# Reading a Minibinder Interface on a 3'-5' Exoribonuclease

The target is a 3'-5' exoribonuclease from Eubacteriales.

Target sequence: MRIFFDTEFTGLRKDTTLISIGLVAESGDKFYAEFTDYDETKCDDWIRHNVLGNLFLYHVKETPDEKTLYMIDTKDGIACELNNWLQKFYSIEFVSDVCHYDMVLLIDLLSYGGTAFDLPAKIPAVCHDLNQDIARHYGISDEKAFDMSREDLVKDLCDKEIEGRKHNALYDAEVIKAIFDEIGTK

Starting binder sequence: MEKTLLLAIAFDKDGDRYRLRLYTDDNAAELVISRNGIEVDSVEVPREKAAELFRAAIARAREILR

Modelled complex:
Amino acid sequence: MRIFFDTEFTGLRKDTTLISIGLVAESGDKFYAEFTDYDETKCDDWIRHNVLGNLFLYHVKETPDEKTLYMIDTKDGIACELNNWLQKFYSIEFVSDVCHYDMVLLIDLLSYGGTAFDLPAKIPAVCHDLNQDIARHYGISDEKAFDMSREDLVKDLCDKEIEGRKHNALYDAEVIKAIFDEIGTK
Amino acid sequence: MEKTLLLAIAFDKDGDRYRLRLYTDDNAAELVISRNGIEVDSVEVPREKAAELFRAAIARAREILR
């Protein structure tokens, strides 16, 4: 089962904390969580405007997707429910976009602050990086692929629109899946 | 009948741990509210009103946090 995911966090540094996580399985099952225990002292104005302003709770006027589990909890509470949610899948393969921090943060979450060796059974420690698929598809460098708008790529490659807001982790995970479905190495 | 978890909210307020959990099945949507592991309220509505209960759960969590 391929599972596409994205994270939002307080900064591009080793001591970062998770703000939100979104996961989309190939089955159509989804998981979205907002963390109550992120480090507010590490949030700058850009994060407050672009990440916190796009949290699902800020915009709760829409009908929830019935295939999505929505959570608001501490890191440990989310780790418990996410591990339970993942147990229904077999042969898990994680996919993310420029996934250096995303995959380290996911390992840290699912291991309860441990290492890749402390991950529960069935949980892989490897992640497929979509940015490399984009670079190969267009014959460009990884850095030039990173500069391309993911929303523009969805419009150019896909026949569908994805509902949601940029810098929402579930929306970004759905964008990753949509691009992967068209050009990803399967 | 298995119920599907649609929403799970937990937070601390004034030394108390609150949990709000919204379950759905074919017939109903049920919101269960607990404080310190003890159920203090529950609301059940017809399945077609699950979205209204979802929004109400988030509003109730915001009210408790104020």

Nothing here is measured: a structure prediction model supplies the structures, and each effect comes from comparing how it rates the interfaces of two designs.

## The helix and the loop before it

The starting design is the current lead. What happens with asparagine in place of Phe54, on the binder's helix?

Prediction: the effect is strongly negative, and the current lead stays. Phe54 lies against target Val60, Pro64 and Tyr70; Asn54 keeps only Pro64. Binder Leu6 also loses its contacts with Pro64 and Tyr70. A small polar side chain probably cannot fill the nonpolar space that the aromatic ring occupies.

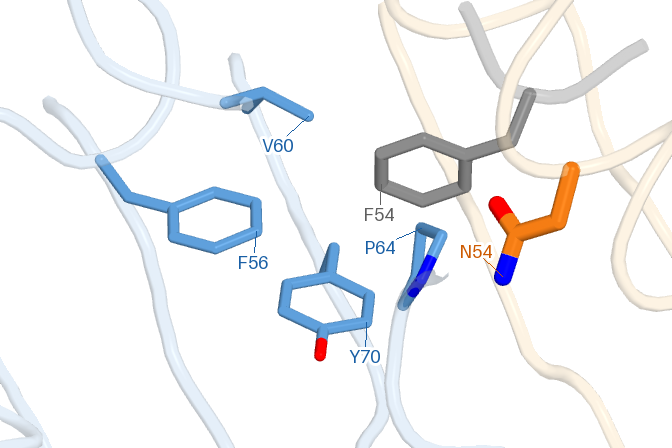
Asparagine (orange) in place of Phe54 (gray), with target residues Phe56, Val60, Pro64 and Tyr70 in blue. The close-ups each come from a single predicted structure, whose polar contacts are dashed; a bond that most other predictions lack is treated as absent in the text.

One position along the helix, what does methionine in place of Arg55 do?

Prediction: binding is about unchanged, so the replacement is not carried forward. Arg55 and Met55 both lie against target Val60 and Lys61. The likely reason is that methionine is also long enough to cover this surface, without needing a charge.

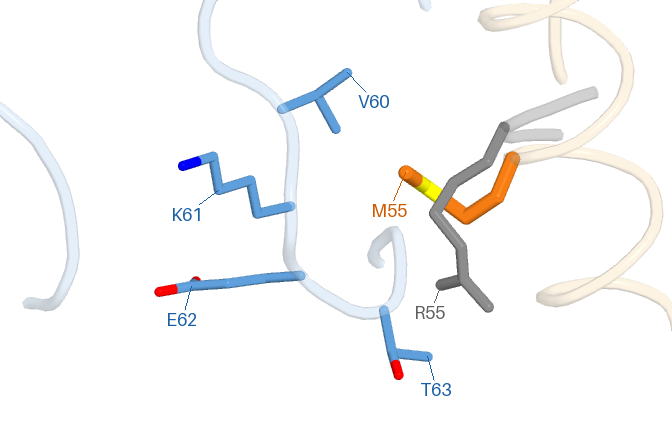
Methionine in place of Arg55, near target Val60, Lys61, Glu62 and Thr63.

In the loop before the helix, how does lysine in place of Arg47 compare?

Prediction: affinity neither rises nor falls appreciably, and the current lead remains. Both side chains form a salt bridge with target Glu66. Keeping the positive charge probably keeps what matters here.

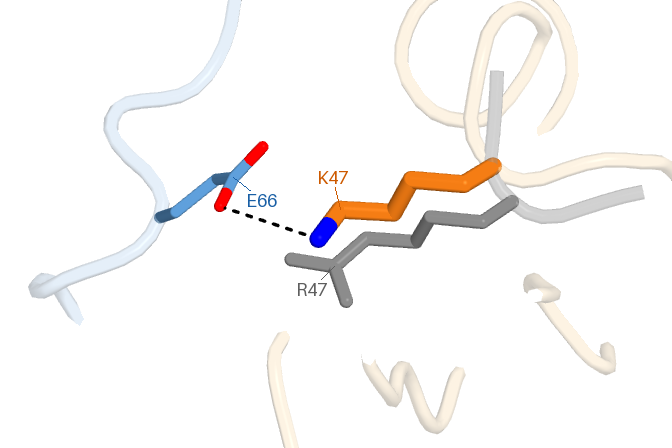
Lysine in place of Arg47, facing target Glu66.

## The two strands near target Asp73

Two replacements now come together: glutamate in place of Ala10 on the first strand, and lysine in place of Arg19 on the second. Is this variant more or less likely to bind?

Prediction: less likely, by the model, so the current lead is kept. Residue 10 still makes its backbone hydrogen bond with target Ile72, but Glu10 brings a negative charge close to target Asp73. Arg19 has a salt bridge with Asp73 that Lys19 does not hold, and binder Arg21 loses its own with target Glu81. Charge repulsion may contribute, though the pair cannot be separated.

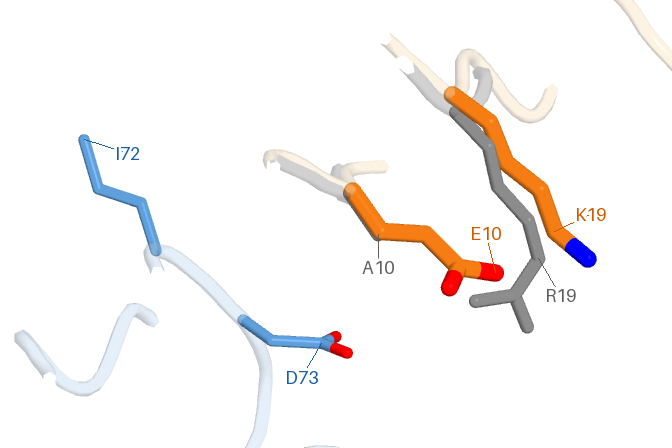
Glutamate in place of Ala10 and lysine in place of Arg19, with target Ile72 and Asp73.

Also on the second strand, what follows from histidine in place of Arg17?

Prediction: binding stays about the same, and the variant is not adopted. Arg17 forms a salt bridge with target Asp73, while His17 has no lasting contact with the target. This charged contact seems to add little to the predicted binding.

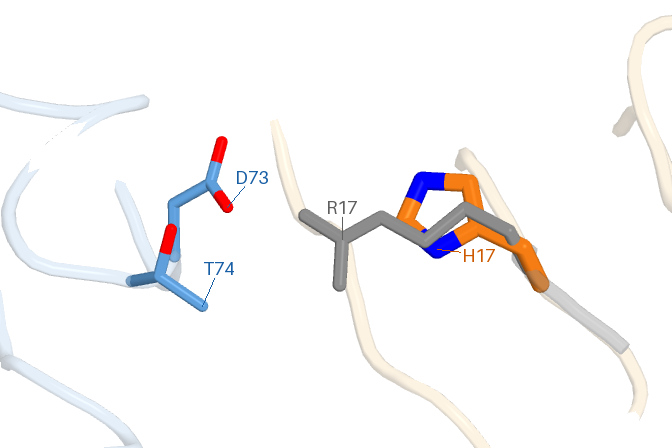
Histidine in place of Arg17, near target Asp73 and Thr74.

## The first strand and the helix beside it

Take two neighbors on the first strand: isoleucine in place of Leu6 and phenylalanine in place of Leu7. What does the pair do?

Prediction: affinity decreases sharply, and the current lead stands. Ile6 keeps the backbone hydrogen bond with target Tyr70 but trades side-chain contact with Tyr70 for contact with Glu66. Phe7 still meets Tyr70 and adds Phe56, while binder Phe54 loses Tyr70. The bulkier ring at position 7 may disturb the packing around it, but neither replacement can be blamed alone.

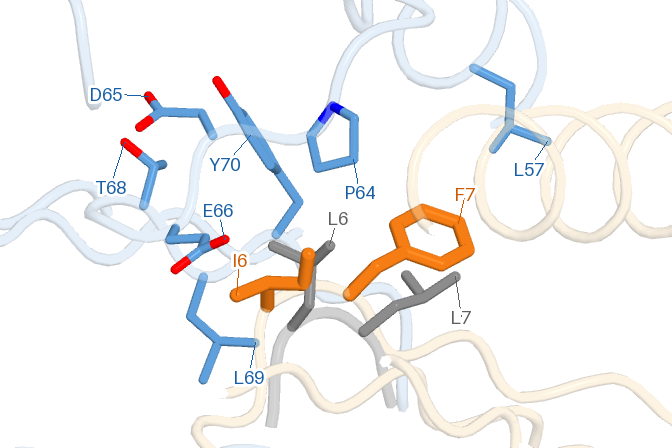
Isoleucine in place of Leu6 and phenylalanine in place of Leu7, around target residues including Phe56's neighbor Leu57, Pro64, Glu66, Leu69 and Tyr70.

Next, lysine replaces Arg21 on the second strand and tyrosine replaces Phe54 on the helix. Does the variant hold up?

Prediction: binding is reduced, and neither replacement is kept. Lys21 preserves the salt bridge with target Glu81. Tyr54 remains on Pro64 but leaves Val60 and Tyr70 for Glu62 and Thr63, and binder Leu6 loses Pro64 and Tyr70. The added hydroxyl may suit this nonpolar site less well, although the test does not isolate it.

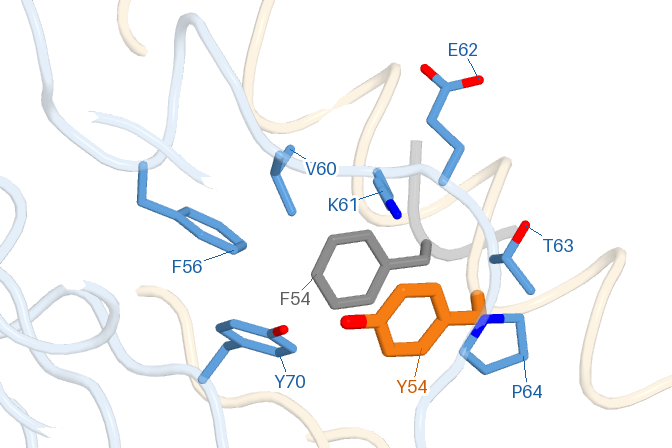
Tyrosine in place of Phe54, with target residues including Val60, Glu62, Thr63, Pro64 and Tyr70.

On the first strand, what is the effect of glutamate in place of Ile9?

Prediction: strongly negative, so the current lead continues. Ile9 rests against target Ile72. With Glu9 the model no longer places the binder reliably, so the new contacts cannot be read. A charged side chain is probably a poor match for a nonpolar neighbor.

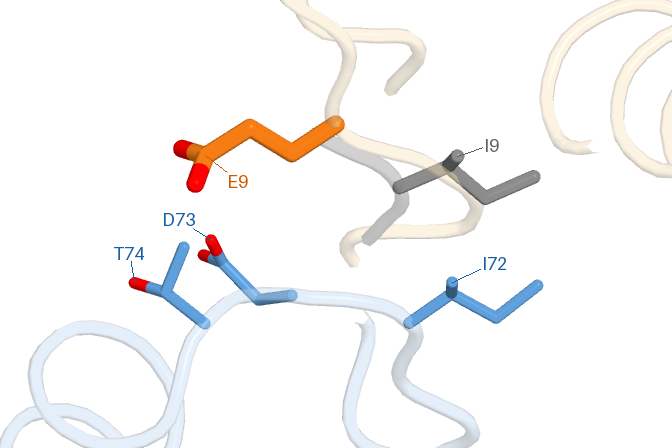
Glutamate in place of Ile9, laid onto the earlier design's pose, with target Ile72, Asp73 and Thr74.

Isoleucine now appears twice, in place of Leu7 on the first strand and in place of Arg62 on the helix. How does this variant compare?

Prediction: it is much less likely to bind, by the model, and is set aside. Leu7 sits on target Tyr70, where Ile7 makes only slight contact. Arg62's side chain hydrogen-bonds to the backbone of target Leu57; Ile62 cannot, and only grazes Leu57 and Val60. Losing that polar contact may matter, but the two effects remain mixed.

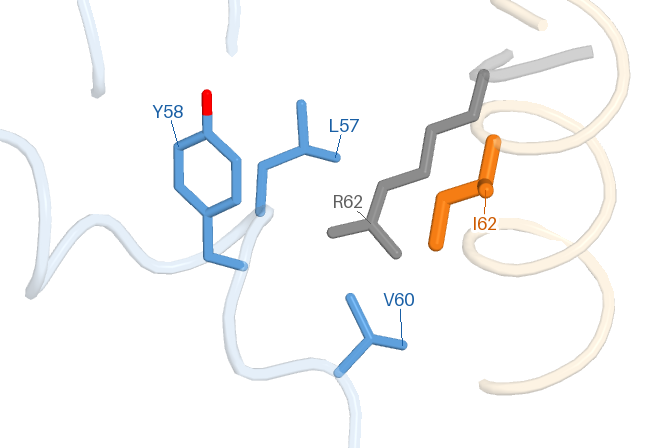
Isoleucine in place of Arg62, near target Leu57, Tyr58 and Val60.

What if isoleucine replaces Leu5 on the first strand while leucine replaces Phe54 on the helix?

Prediction: affinity decreases, and the current lead is unchanged. Ile5 stays against target Leu69, as Leu5 does. Leu54 keeps Pro64 and Tyr70 but loses Val60, and binder Leu6 loses Pro64 and Tyr70. Leucine is nonpolar but smaller than phenylalanine, which may leave the site less filled; the pairing leaves this unproven.

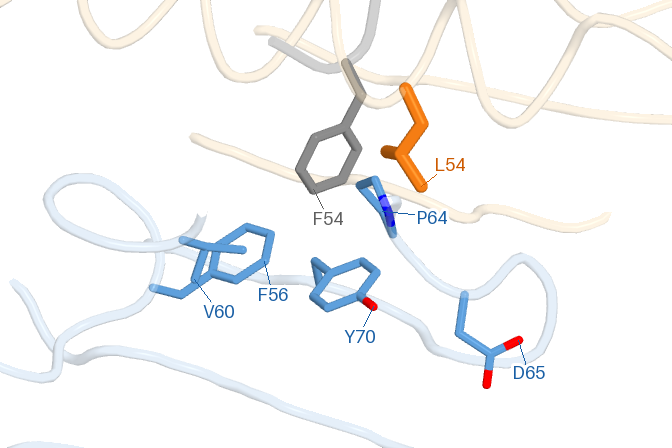
Leucine in place of Phe54, with target Phe56, Val60, Pro64, Asp65 and Tyr70.

In the middle of the first strand, what does valine in place of Ala8 do?

Prediction: binding is improved, and this variant becomes the current lead, carrying Val8. The contacts at position 8 stay the same: backbone hydrogen bonds with target Tyr70 and Ile72, and packing against Met71. Arg17 and Arg21 lose their salt bridges, while binder Ile58 gains target Phe56 and Arg62 gains Leu57. Valine's extra nonpolar bulk may help, but the contacts do not clearly explain the gain.

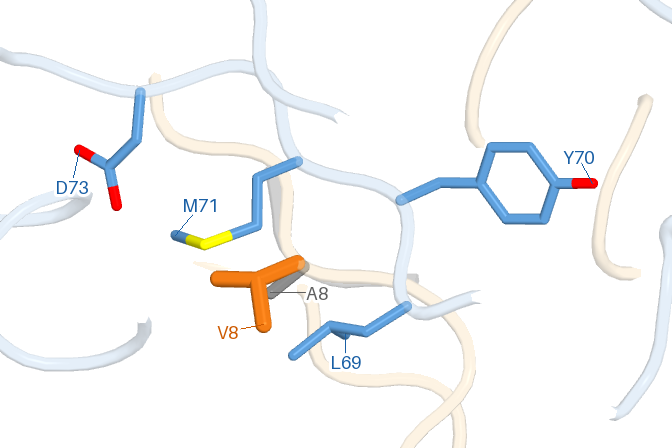
Valine in place of Ala8, beside target Leu69, Tyr70, Met71 and Asp73.

## Helix and strands with Val8 in place

Back on the helix, how does aspartate in place of Arg55 fare?

Prediction: the effect is negative, and the Val8 lead stays. In this lead, Arg55's side chain hydrogen-bonds to the backbone of target Glu62 and lies against that residue. Asp55 has no lasting target contact, and binder Phe54 loses Val60. A short, negative side chain near Glu62 is probably unfavorable, whereas the longer, neutral methionine tried earlier is tolerated.

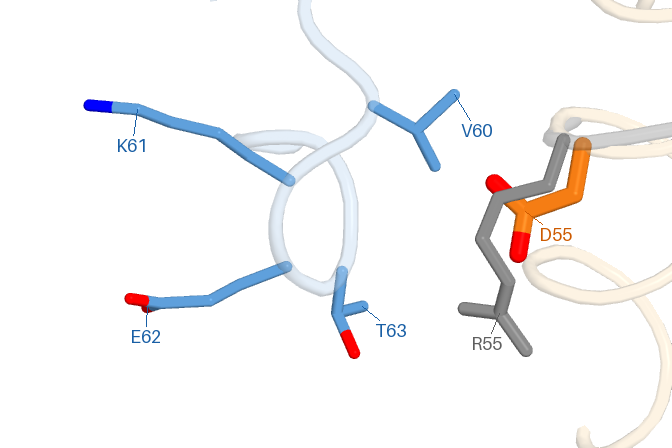
Aspartate in place of Arg55, near target Val60, Lys61, Glu62 and Thr63.

On the first strand, glutamine replaces Leu7 and leucine replaces Ile9. Which way does the prediction move?

Prediction: affinity drops sharply, and both replacements are dropped. Gln7 makes only slight contact with target Leu69 and Tyr70, while Leu9 rests more firmly on Ile72 than Ile9 does. Elsewhere, Arg62 loses its hydrogen bond to Leu57. A polar side chain at position 7 probably suits Tyr70 less well, but the joint change proves no single cause.

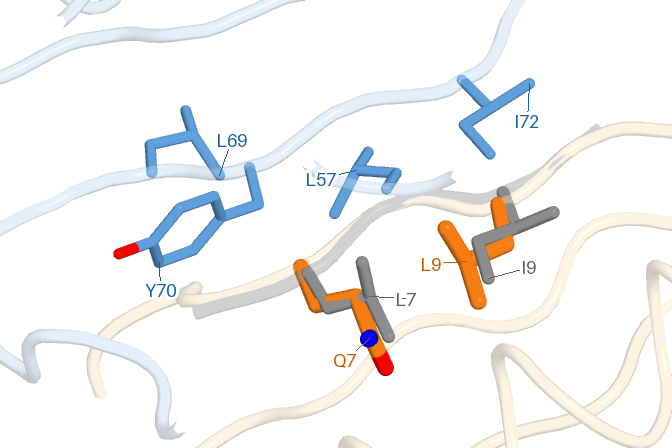
Glutamine in place of Leu7 and leucine in place of Ile9, with target Leu57, Leu69, Tyr70 and Ile72.

What about methionine in place of Ile9 together with arginine in place of Phe54?

Prediction: this variant is far less likely to bind, by the model, and the lead holds. Met9 touches target Ile72 as lightly as Ile9 does. Phe54 packs against Phe56, Val60, Pro64 and Tyr70, but Arg54 only brushes Thr63 and Tyr70. Placing a charge in this nonpolar site is a plausible cause, not an isolated one.

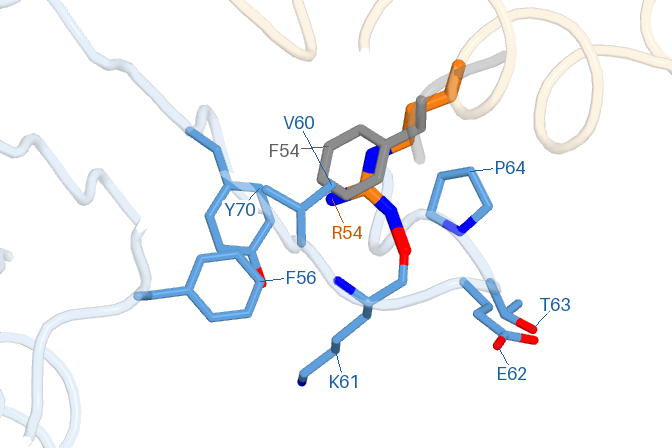
Arginine in place of Phe54, with target residues including Phe56, Val60, Pro64 and Tyr70.

Two more first-strand replacements come together: aspartate in place of Leu6 and glycine in place of Ala10. What is their combined effect?

Prediction: positive, and the current lead now carries Asp6, Val8 and Gly10. Asp6 keeps the backbone hydrogen bond with target Tyr70 but gives up packing on Pro64 and Tyr70. Gly10 keeps its backbone bond with Ile72 and gives up contact with Asp73. Arg47 loses Glu66, while Arg17 and Arg21 regain salt bridges with Asp73 and Glu81. Those regained charge pairs may help, but the contacts do not settle the matter or divide the credit.

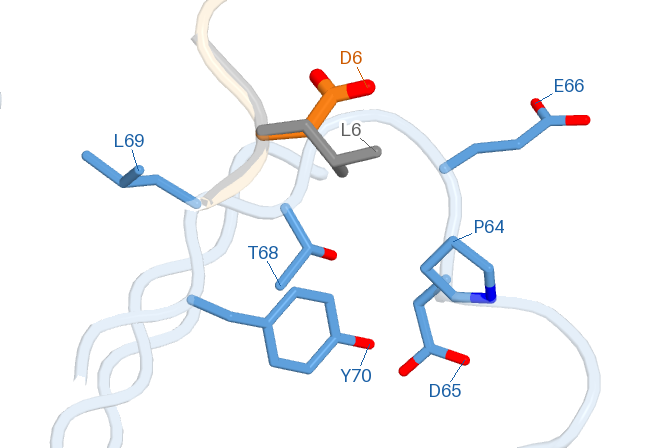
Aspartate in place of Leu6, near target residues including Pro64, Glu66, Leu69 and Tyr70.

On the second strand, does phenylalanine in place of Arg17 change the outlook?

Prediction: hardly at all, so the lead keeps Arg17. The salt bridge with target Asp73 gives way to packing against Thr74. As with histidine, losing the charge here appears tolerable.

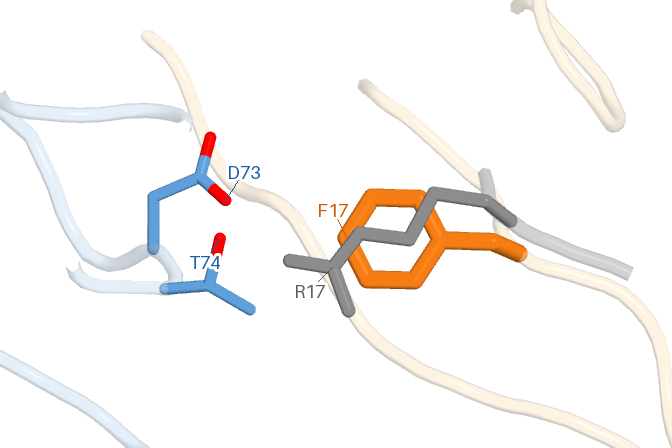
Phenylalanine in place of Arg17, with target Asp73 and Thr74.

Finally, isoleucine replaces Thr4 on the first strand and asparagine replaces Arg62 on the helix. What results?

Prediction: binding is strongly reduced, and the lead is retained. Neither Thr4 nor Ile4 has a lasting target contact. Asn62 still lies against target Leu57 and Tyr58 but loses Arg62's hydrogen bond to the backbone of Leu57. That loss may explain part of the drop, though the replacements are not separated.

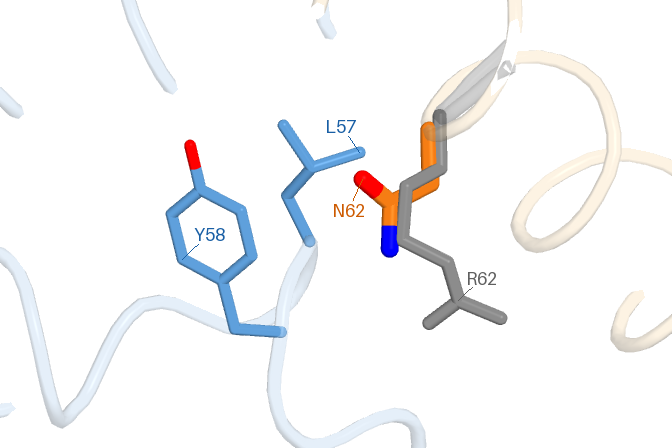
Asparagine in place of Arg62, beside target Leu57 and Tyr58.

The overall lead is therefore the starting design with Asp6, Val8 and Gly10, and its binding is predicted to be better than the start's.

Final binder sequence: MEKTLDLVIGFDKDGDRYRLRLYTDDNAAELVISRNGIEVDSVEVPREKAAELFRAAIARAREILR

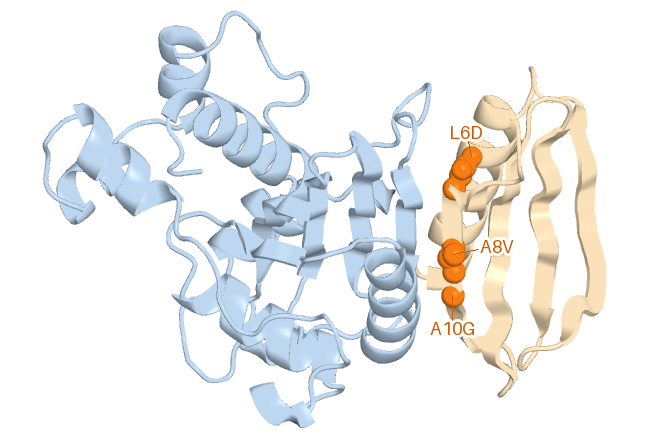
The whole final complex, target pale blue and binder pale orange, with side chains that differ from the start shown as orange spheres.

## What this target wants from a binder

The predictions favor a large, nonpolar aromatic side chain at position 54, against target Phe56, Pro64 and Tyr70. Asparagine fails there alone; tyrosine, leucine and arginine fail only in pairs, so their share is less certain.

On the first strand, they favor backbone pairing with target Tyr70 and Ile72, and valine at position 8. Leucine at position 7 is the safer choice, since every alternative loses, though always in company. Position 9 should avoid glutamate. Asp6 and Gly10 are favored as a pair, without separate credit.

On the helix, arginine at position 62 looks valuable for reaching the backbone of Leu57, again from paired evidence. Position 55 accepts arginine or methionine but not aspartate.

Position 47 accepts either positive side chain tested, and position 17 is permissive. Near target Asp73, adding a negative charge at position 10 is best avoided, with the caution that it was tested alongside a change at Arg19.